A nanobody against a DUF695 domain-containing protein

A methionine on a beta strand lies amid hydrophobic, polar and charged side chains at this site on the target, a DUF695 domain-containing protein from Campylobacterales. The binder is a nanobody, numbered sequentially along its chain. All structures and outcomes here are computed from models of the interface, not measured.

Target sequence: MEEKWYLENTGNINQMLRVRDDIDLPQTMREFPHLVLINHDFHASDDIMFPDASCIAFFTVFENNHLEALEEENSAALLAVDICEGLMQFYLYSKDPEKTIYDCIEFLKSNELYKCSFEIIKNDKGERLNNLI

Starting nanobody: QVQLVESGGGLVQPGGSLRLSCVDSRSSSRVLRMNWYRQAPGKERELVAALLDNGGANYADSVKGRFTISRDNAKNTVYLQMRDLKPEDTAVYYCNLILGPGFEITPWGQGTQVTVSS

The two are predicted to dock like this:
Amino acid sequence: MEEKWYLENTGNINQMLRVRDDIDLPQTMREFPHLVLINHDFHASDDIMFPDASCIAFFTVFENNHLEALEEENSAALLAVDICEGLMQFYLYSKDPEKTIYDCIEFLKSNELYKCSFEIIKNDKGERLNNLI
Amino acid sequence: QVQLVESGGGLVQPGGSLRLSCVDSRSSSRVLRMNWYRQAPGKERELVAALLDNGGANYADSVKGRFTISRDNAKNTVYLQMRDLKPEDTAVYYCNLILGPGFEITPWGQGTQVTVSS
């Protein structure tokens, strides 16, 4: 059975980059050409290099309940999650990035603890993700 | 929840070697990444070595060339081979795992004390 995600070896011990492994990345990037980056800053120190269990649990629900729904609707696809040195970034490729951001904000606004910021890179076509892998 | 047991620590002279073990006695989950941390007295815990499930290994600058992380899949054991030990390596050493598919991070074990004494 093919795994949904693999961990990319970036050479940085303080980074955990997971990338989709169950999908044709080049074709998906052509179908969903616009990059929406969803960013969460978390406190990182020598003791806390990665998000804590509560943070992971929250973003797992976001991923499984919201982002997977966008993919099932053929609106967007989550292709990577990069956790590095106090920053968690979701690489969400979209057909309509403004609508995608609006929908993500609506899902996330009930949350008081895990603030996110959003960036659109129109017509990225996988460039940002390909530079990471 | 997965419980990890660290062992292999001890008292060693500078320049000596130790091999730490981390045994996952109960996990049937896929292990995506294995980490070794250490915590020196009065300091925060720091990440020193990581091994990915594809075999890639990464190290903190302070231990590069001296420490080697490895695993024995048949024994569900992660090792940290430490060579050329220095007094600044004195710490309690802890392991944890990142498990698939949800990327769960395992809780801390008791750790194993390494003391490098001149």

Each design is compared with its parent, the best design so far. Replacements are always in the binder, and are carried forward only where stated.

The first design combines N58->T in CDR2 with F103->D in CDR3. N58 hydrogen-bonds to target N9 and touches G11 and I13, while F103 rests against target W5, L7, M16 and R18. The pair seems to diminish predicted affinity greatly. No reliable pose emerges, possibly because aspartate brings a charge to a largely hydrophobic patch.

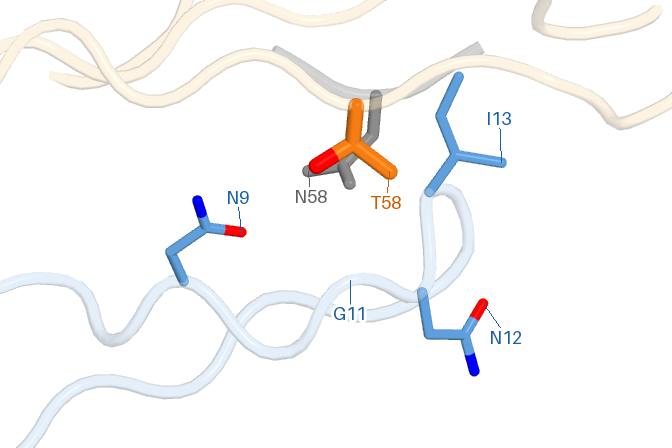
N58->T beside target N9, G11 and I13, with the old side chain gray, the new one orange and target residues blue. Each close-up shows one of several predicted models, with close polar atoms joined by dashes; the text goes by what most predictions agree on, which may be fewer bonds.

R33->G in CDR1 comes with N58->K. R33 hydrogen-bonds to the backbone of target I13 and Q15 and touches F50, and N58 bonds to target N9. These replacements appear to impair modelled binding severely. The nanobody cannot be placed with confidence, perhaps because glycine has no side chain to reach the target backbone.

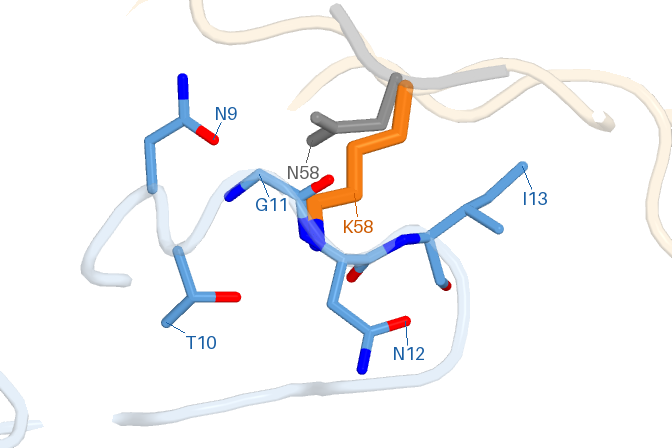
N58->K laid onto the parent's pose, near target N9, G11 and I13.

L99->P and I105->Q both fall in CDR3. L99 has no consistent target contact, and I105 only grazes target F50, P51 and I56. The predicted consequence is strengthened binding, and this design becomes the parent. Neither new residue makes much contact, but binder R33 gains target L7 and M16, binder L52 gains target L7, and binder F103 leaves it. The benefit may be indirect, through the shape of the loop.

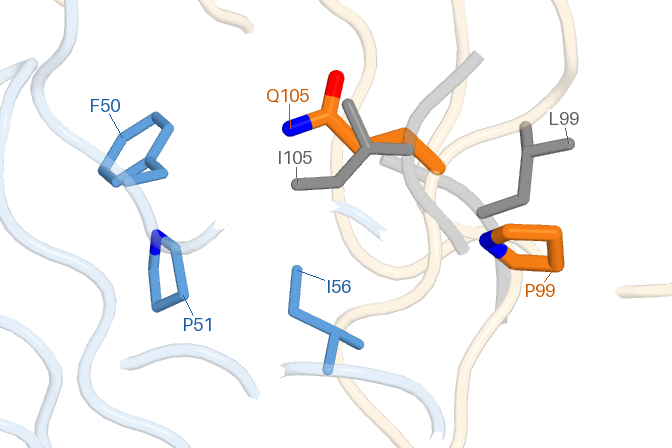
I105->Q and L99->P, with target F50, P51 and I56.

R30->F in CDR1 is paired with N54->F in CDR2. R30 forms a salt bridge with target E3, and N54 brushes target L7. The pair seems to diminish computed affinity sharply. F30 still touches target E3 and F54 meets target Y6, while binder F103 loses a contact with target I56. The missing salt bridge is a plausible cause.

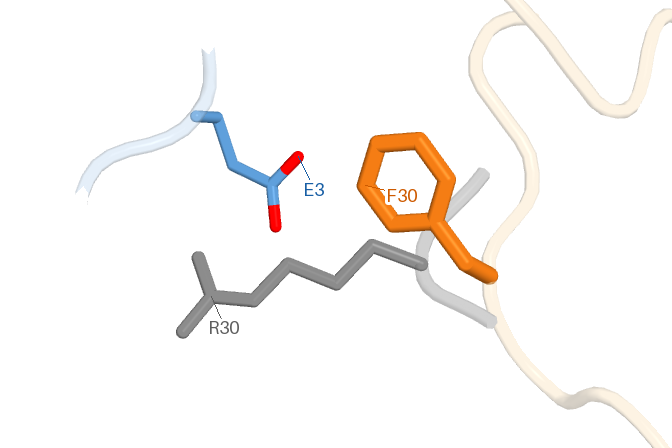
R30->F beside target E3.

N54->H and N58->L alter CDR2, where N54 skims target L7 and N58 bonds to target N9 while lying against G11 and I13. Together they appear to improve predicted binding, and both pass into the new parent. H54 rests on target Y6, and L58 keeps target G11 and I13 without the hydrogen bond. Either the ring contact or a more hydrophobic partner for that isoleucine could explain the gain.

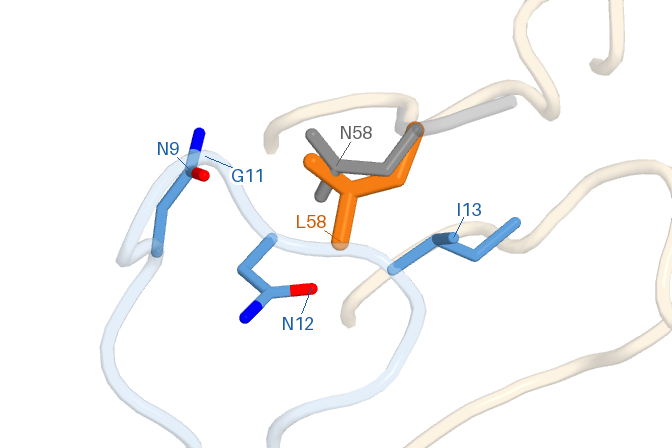
N58->L beside target N9, G11 and I13.

The next design carries R33->W and L52->I. R33 lies along target L7 and M16 and bonds to the I13 backbone, while L52 in CDR2 touches target L7 and N9. The modelled consequence is greatly weakened binding. No dependable pose results. A rigid indole may fit poorly where arginine extends, though isoleucine's branching could also matter.

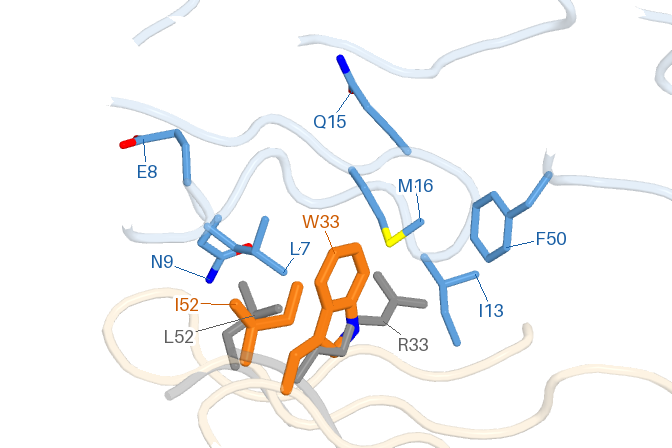
R33->W and L52->I laid onto the parent's pose, near target L7, N9, I13 and M16.

R33->L accompanies L58->N, which restores the starting residue. R33 bonds to the target I13 backbone, and L58 covers target G11 and I13. The combination seems to diminish expected affinity steeply, leaving the pose uncertain. Since N58 allows a defined pose in earlier designs, suspicion falls on L33, whose side chain cannot donate a hydrogen bond.

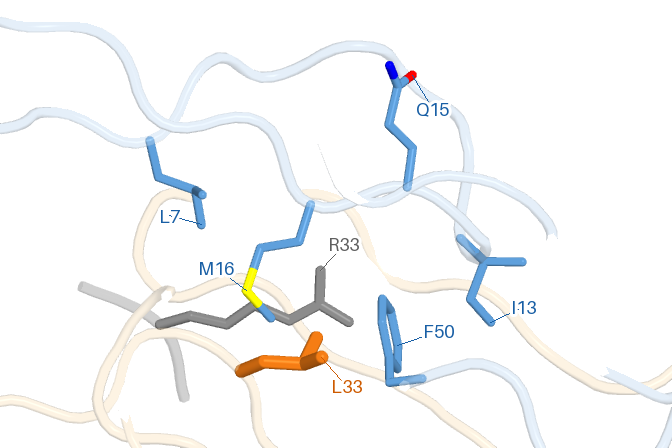
R33->L with target L7, I13 and M16.

A50->L in CDR2 joins F103->V. A50 touches target I13, and F103 sits among target M16, R18, I56, V81 and I83. The replacements appear to impair computed binding severely. The model settles on no trustworthy arrangement. Leucine may crowd target I13, and valine may be too short for the phenylalanine's pocket.

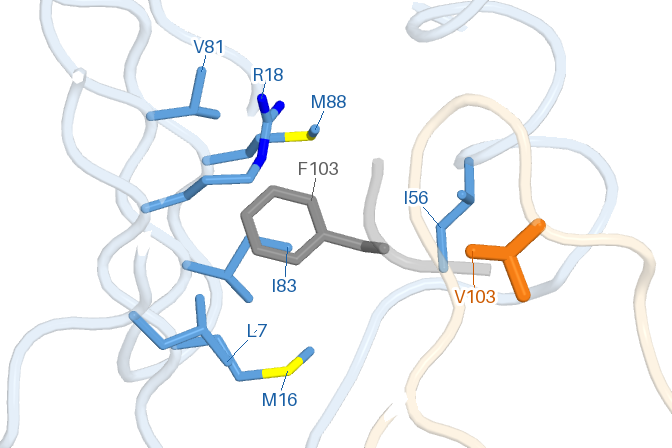
F103->V laid onto the parent's pose, near target M16, R18, I56, V81 and I83.

R33->N with F103->V replaces two residues that both lean on target M16. The predicted consequence is much weaker binding. There is no reliable pose to inspect, but both new side chains are shorter and probably cannot reach the old partners.

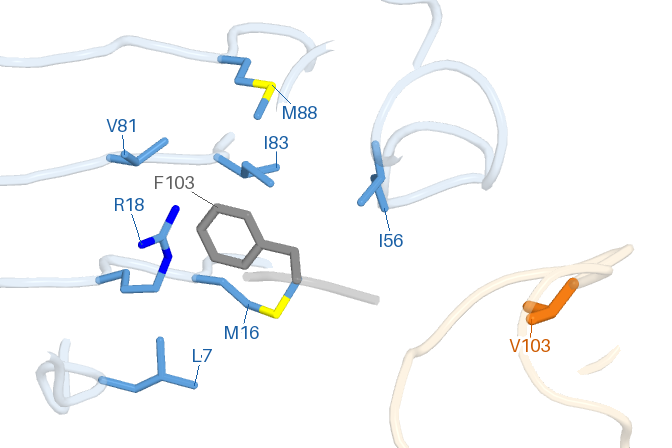
F103->V overlaid on the parent's pose, with target L7, M16, V81 and I83.

H54->Y is also tried with F103->V. H54 touches target Y6, and F103 occupies the pocket by target V81 and I83. This pair seems to diminish modelled affinity greatly. Y54 keeps target Y6 and hydrogen-bonds to target D21, but the pose shifts and V103 has no lasting contact. Binder P101 loses its backbone bond to target R18, and binder E104 leaves target I56, suggesting that the phenylalanine anchors CDR3.

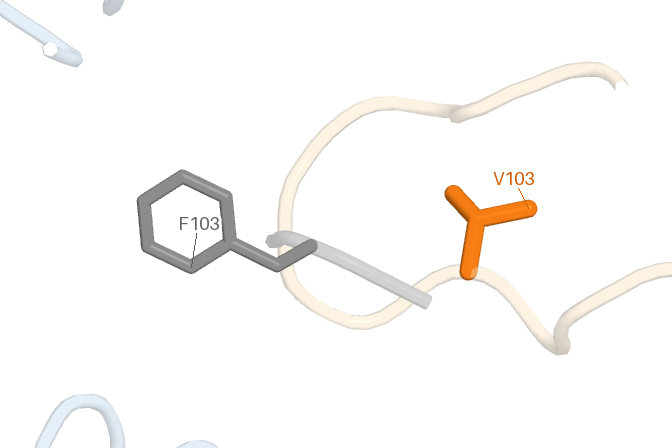
F103->V with the parent laid onto the new pose and no target residue close enough to draw.

R33->V comes with Q105->L. R33 spans target L7, M16 and the I13 backbone, whereas Q105 scarcely reaches target F50. These replacements appear to impair predicted binding heavily. The placement becomes unreliable, more likely from losing the well-connected arginine than the peripheral glutamine.

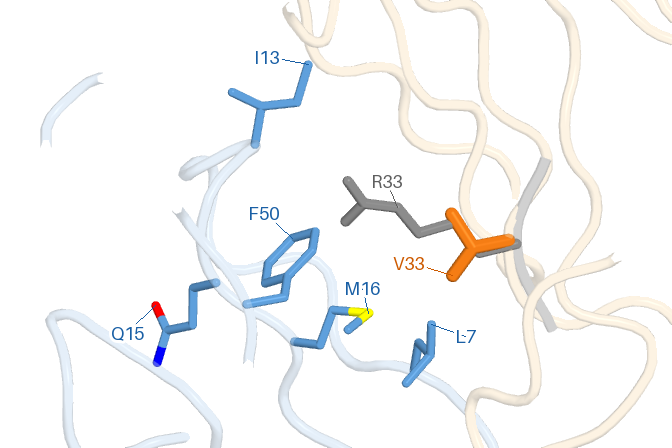
R33->V laid onto the parent's pose, near target L7, I13, M16 and F50.

L58->I and F103->H change the residue over target G11 and I13 and the one in the pocket by target V81. The computed consequence is greatly weakened binding. I58 adds target N9, but the pose moves and H103 finds no stable partner. Binder R30, A50 and P101 lose contacts with target E3, I13 and R18, respectively. Histidine may be too small and polar for the pocket, despite being aromatic.

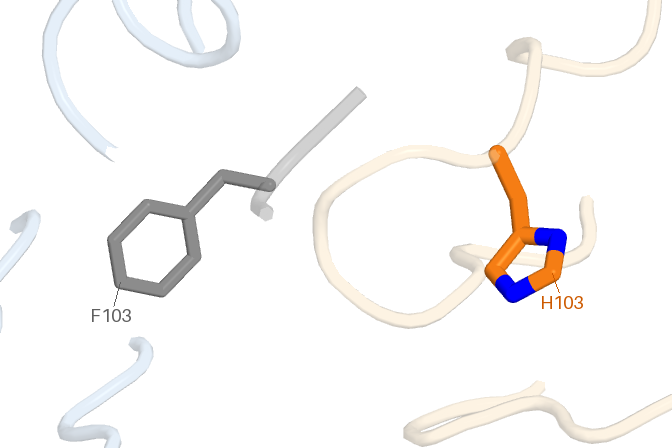
F103->H with the parent laid onto the new pose and no target residue near enough to show.

R33->V is next combined with H54->N. R33 contacts target L7, I13 and M16, and H54 contacts target Y6. The pair seems to diminish predicted affinity drastically, and no credible pose is found. Earlier parents dock with N54, so the valine is the likelier cause.

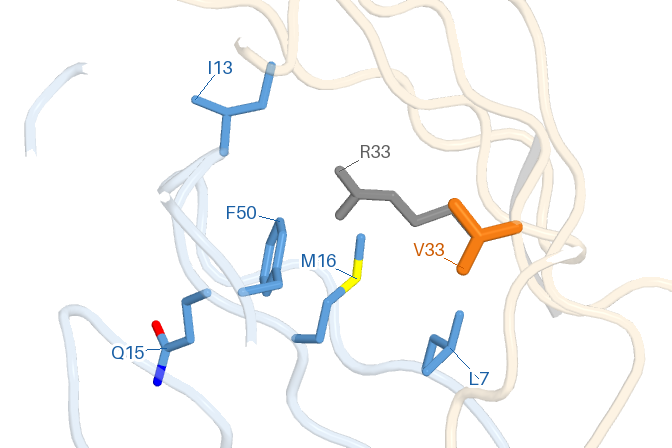
R33->V with target L7, I13, Q15 and M16.

P101->Q and E104->T modify CDR3. The P101 backbone bonds to target R18, while E104 touches target I56 and hydrogen-bonds to T60. The replacements appear to have almost no effect on modelled binding, and the parent stays. Q101 only grazes target T60 and N64, T104 grazes target I56 and T60, and binder L32 gains target W5. The old contacts may contribute little, or the new one may offset them.

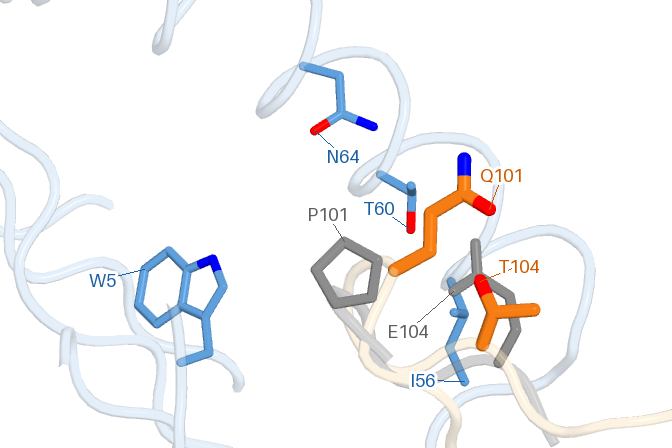
E104->T and P101->Q, with target W5, I56, T60 and N64.

H54->V and L58->F replace the residue on target Y6 and the one on target G11 and I13. The expected consequence is much weaker binding. V54 merely brushes target L7, while F58 adds target N9 and binder P101 gains target W5. The contacts do not readily explain so large a drop, though losing target Y6 or crowding the target's loop could contribute.

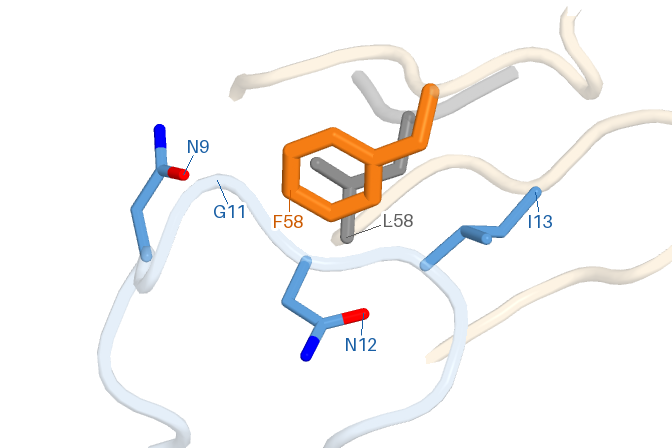
L58->F beside target N9, G11 and I13.

L32->Y in CDR1 accompanies F103->W. L32 touches target L7, and F103 contacts target M16, R18, I56, V81 and I83. The pair seems to diminish computed affinity. W103 keeps those partners and adds target L7, binder Y32 and P101 reach target W5, and binder E104 loses target I56. The pocket apparently admits a larger ring, but extra bulk at either position may disturb the fit.

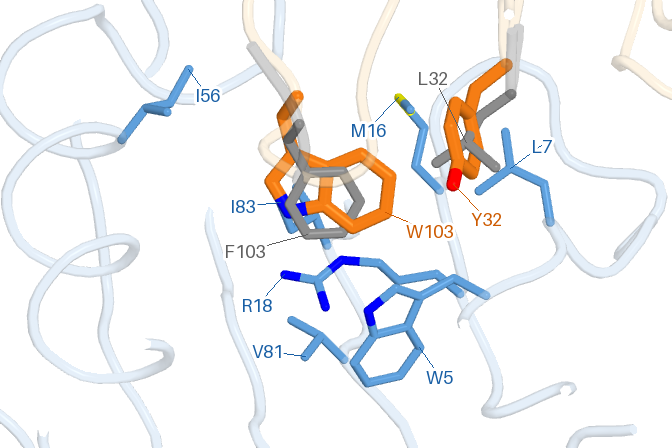
F103->W and L32->Y, with target W5, L7, M16, R18 and I56.

The best design overall carries N54->H, N58->L, L99->P and I105->Q. It has a confidently modelled interface and is predicted to bind far better than the starting nanobody.

Final sequence: QVQLVESGGGLVQPGGSLRLSCVDSRSSSRVLRMNWYRQAPGKERELVAALLDHGGALYADSVKGRFTISRDNAKNTVYLQMRDLKPEDTAVYYCNLIPGPGFEQTPWGQGTQVTVSS

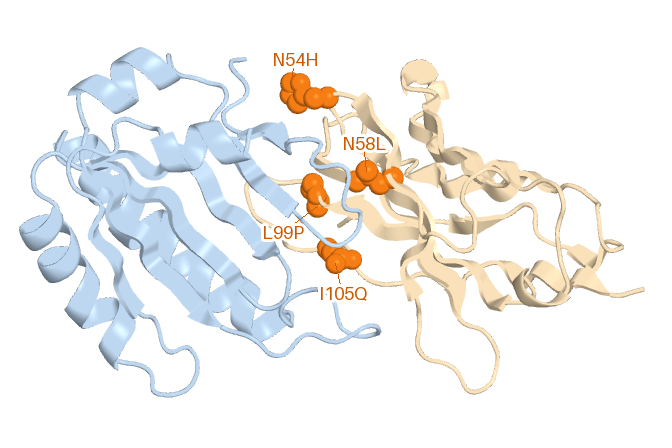
The final complex, with the target pale blue, the binder pale orange and side chains that differ from the start as orange spheres.

The predictions favor a binder built around R33 and F103, although paired replacements leave each residue's share an inference. Position 33 suits arginine, whose long stem lies on target L7 and M16 while its tip bonds to the I13 backbone. Position 103 suits a hydrophobic ring, preferably phenylalanine, among target M16, R18, I56, V81 and I83. Around them, the models favor a positive charge at 30 facing target E3, histidine at 54 against target Y6, and a small residue at 50 and leucine at 58 beside target I13. Binder P99 and Q105 are favored as a pair, and positions 101 and 104 tolerate some change. The predictions argue against replacing R33, putting a small or polar residue at 103, giving up the salt bridge, or adding bulk merely to gain contacts.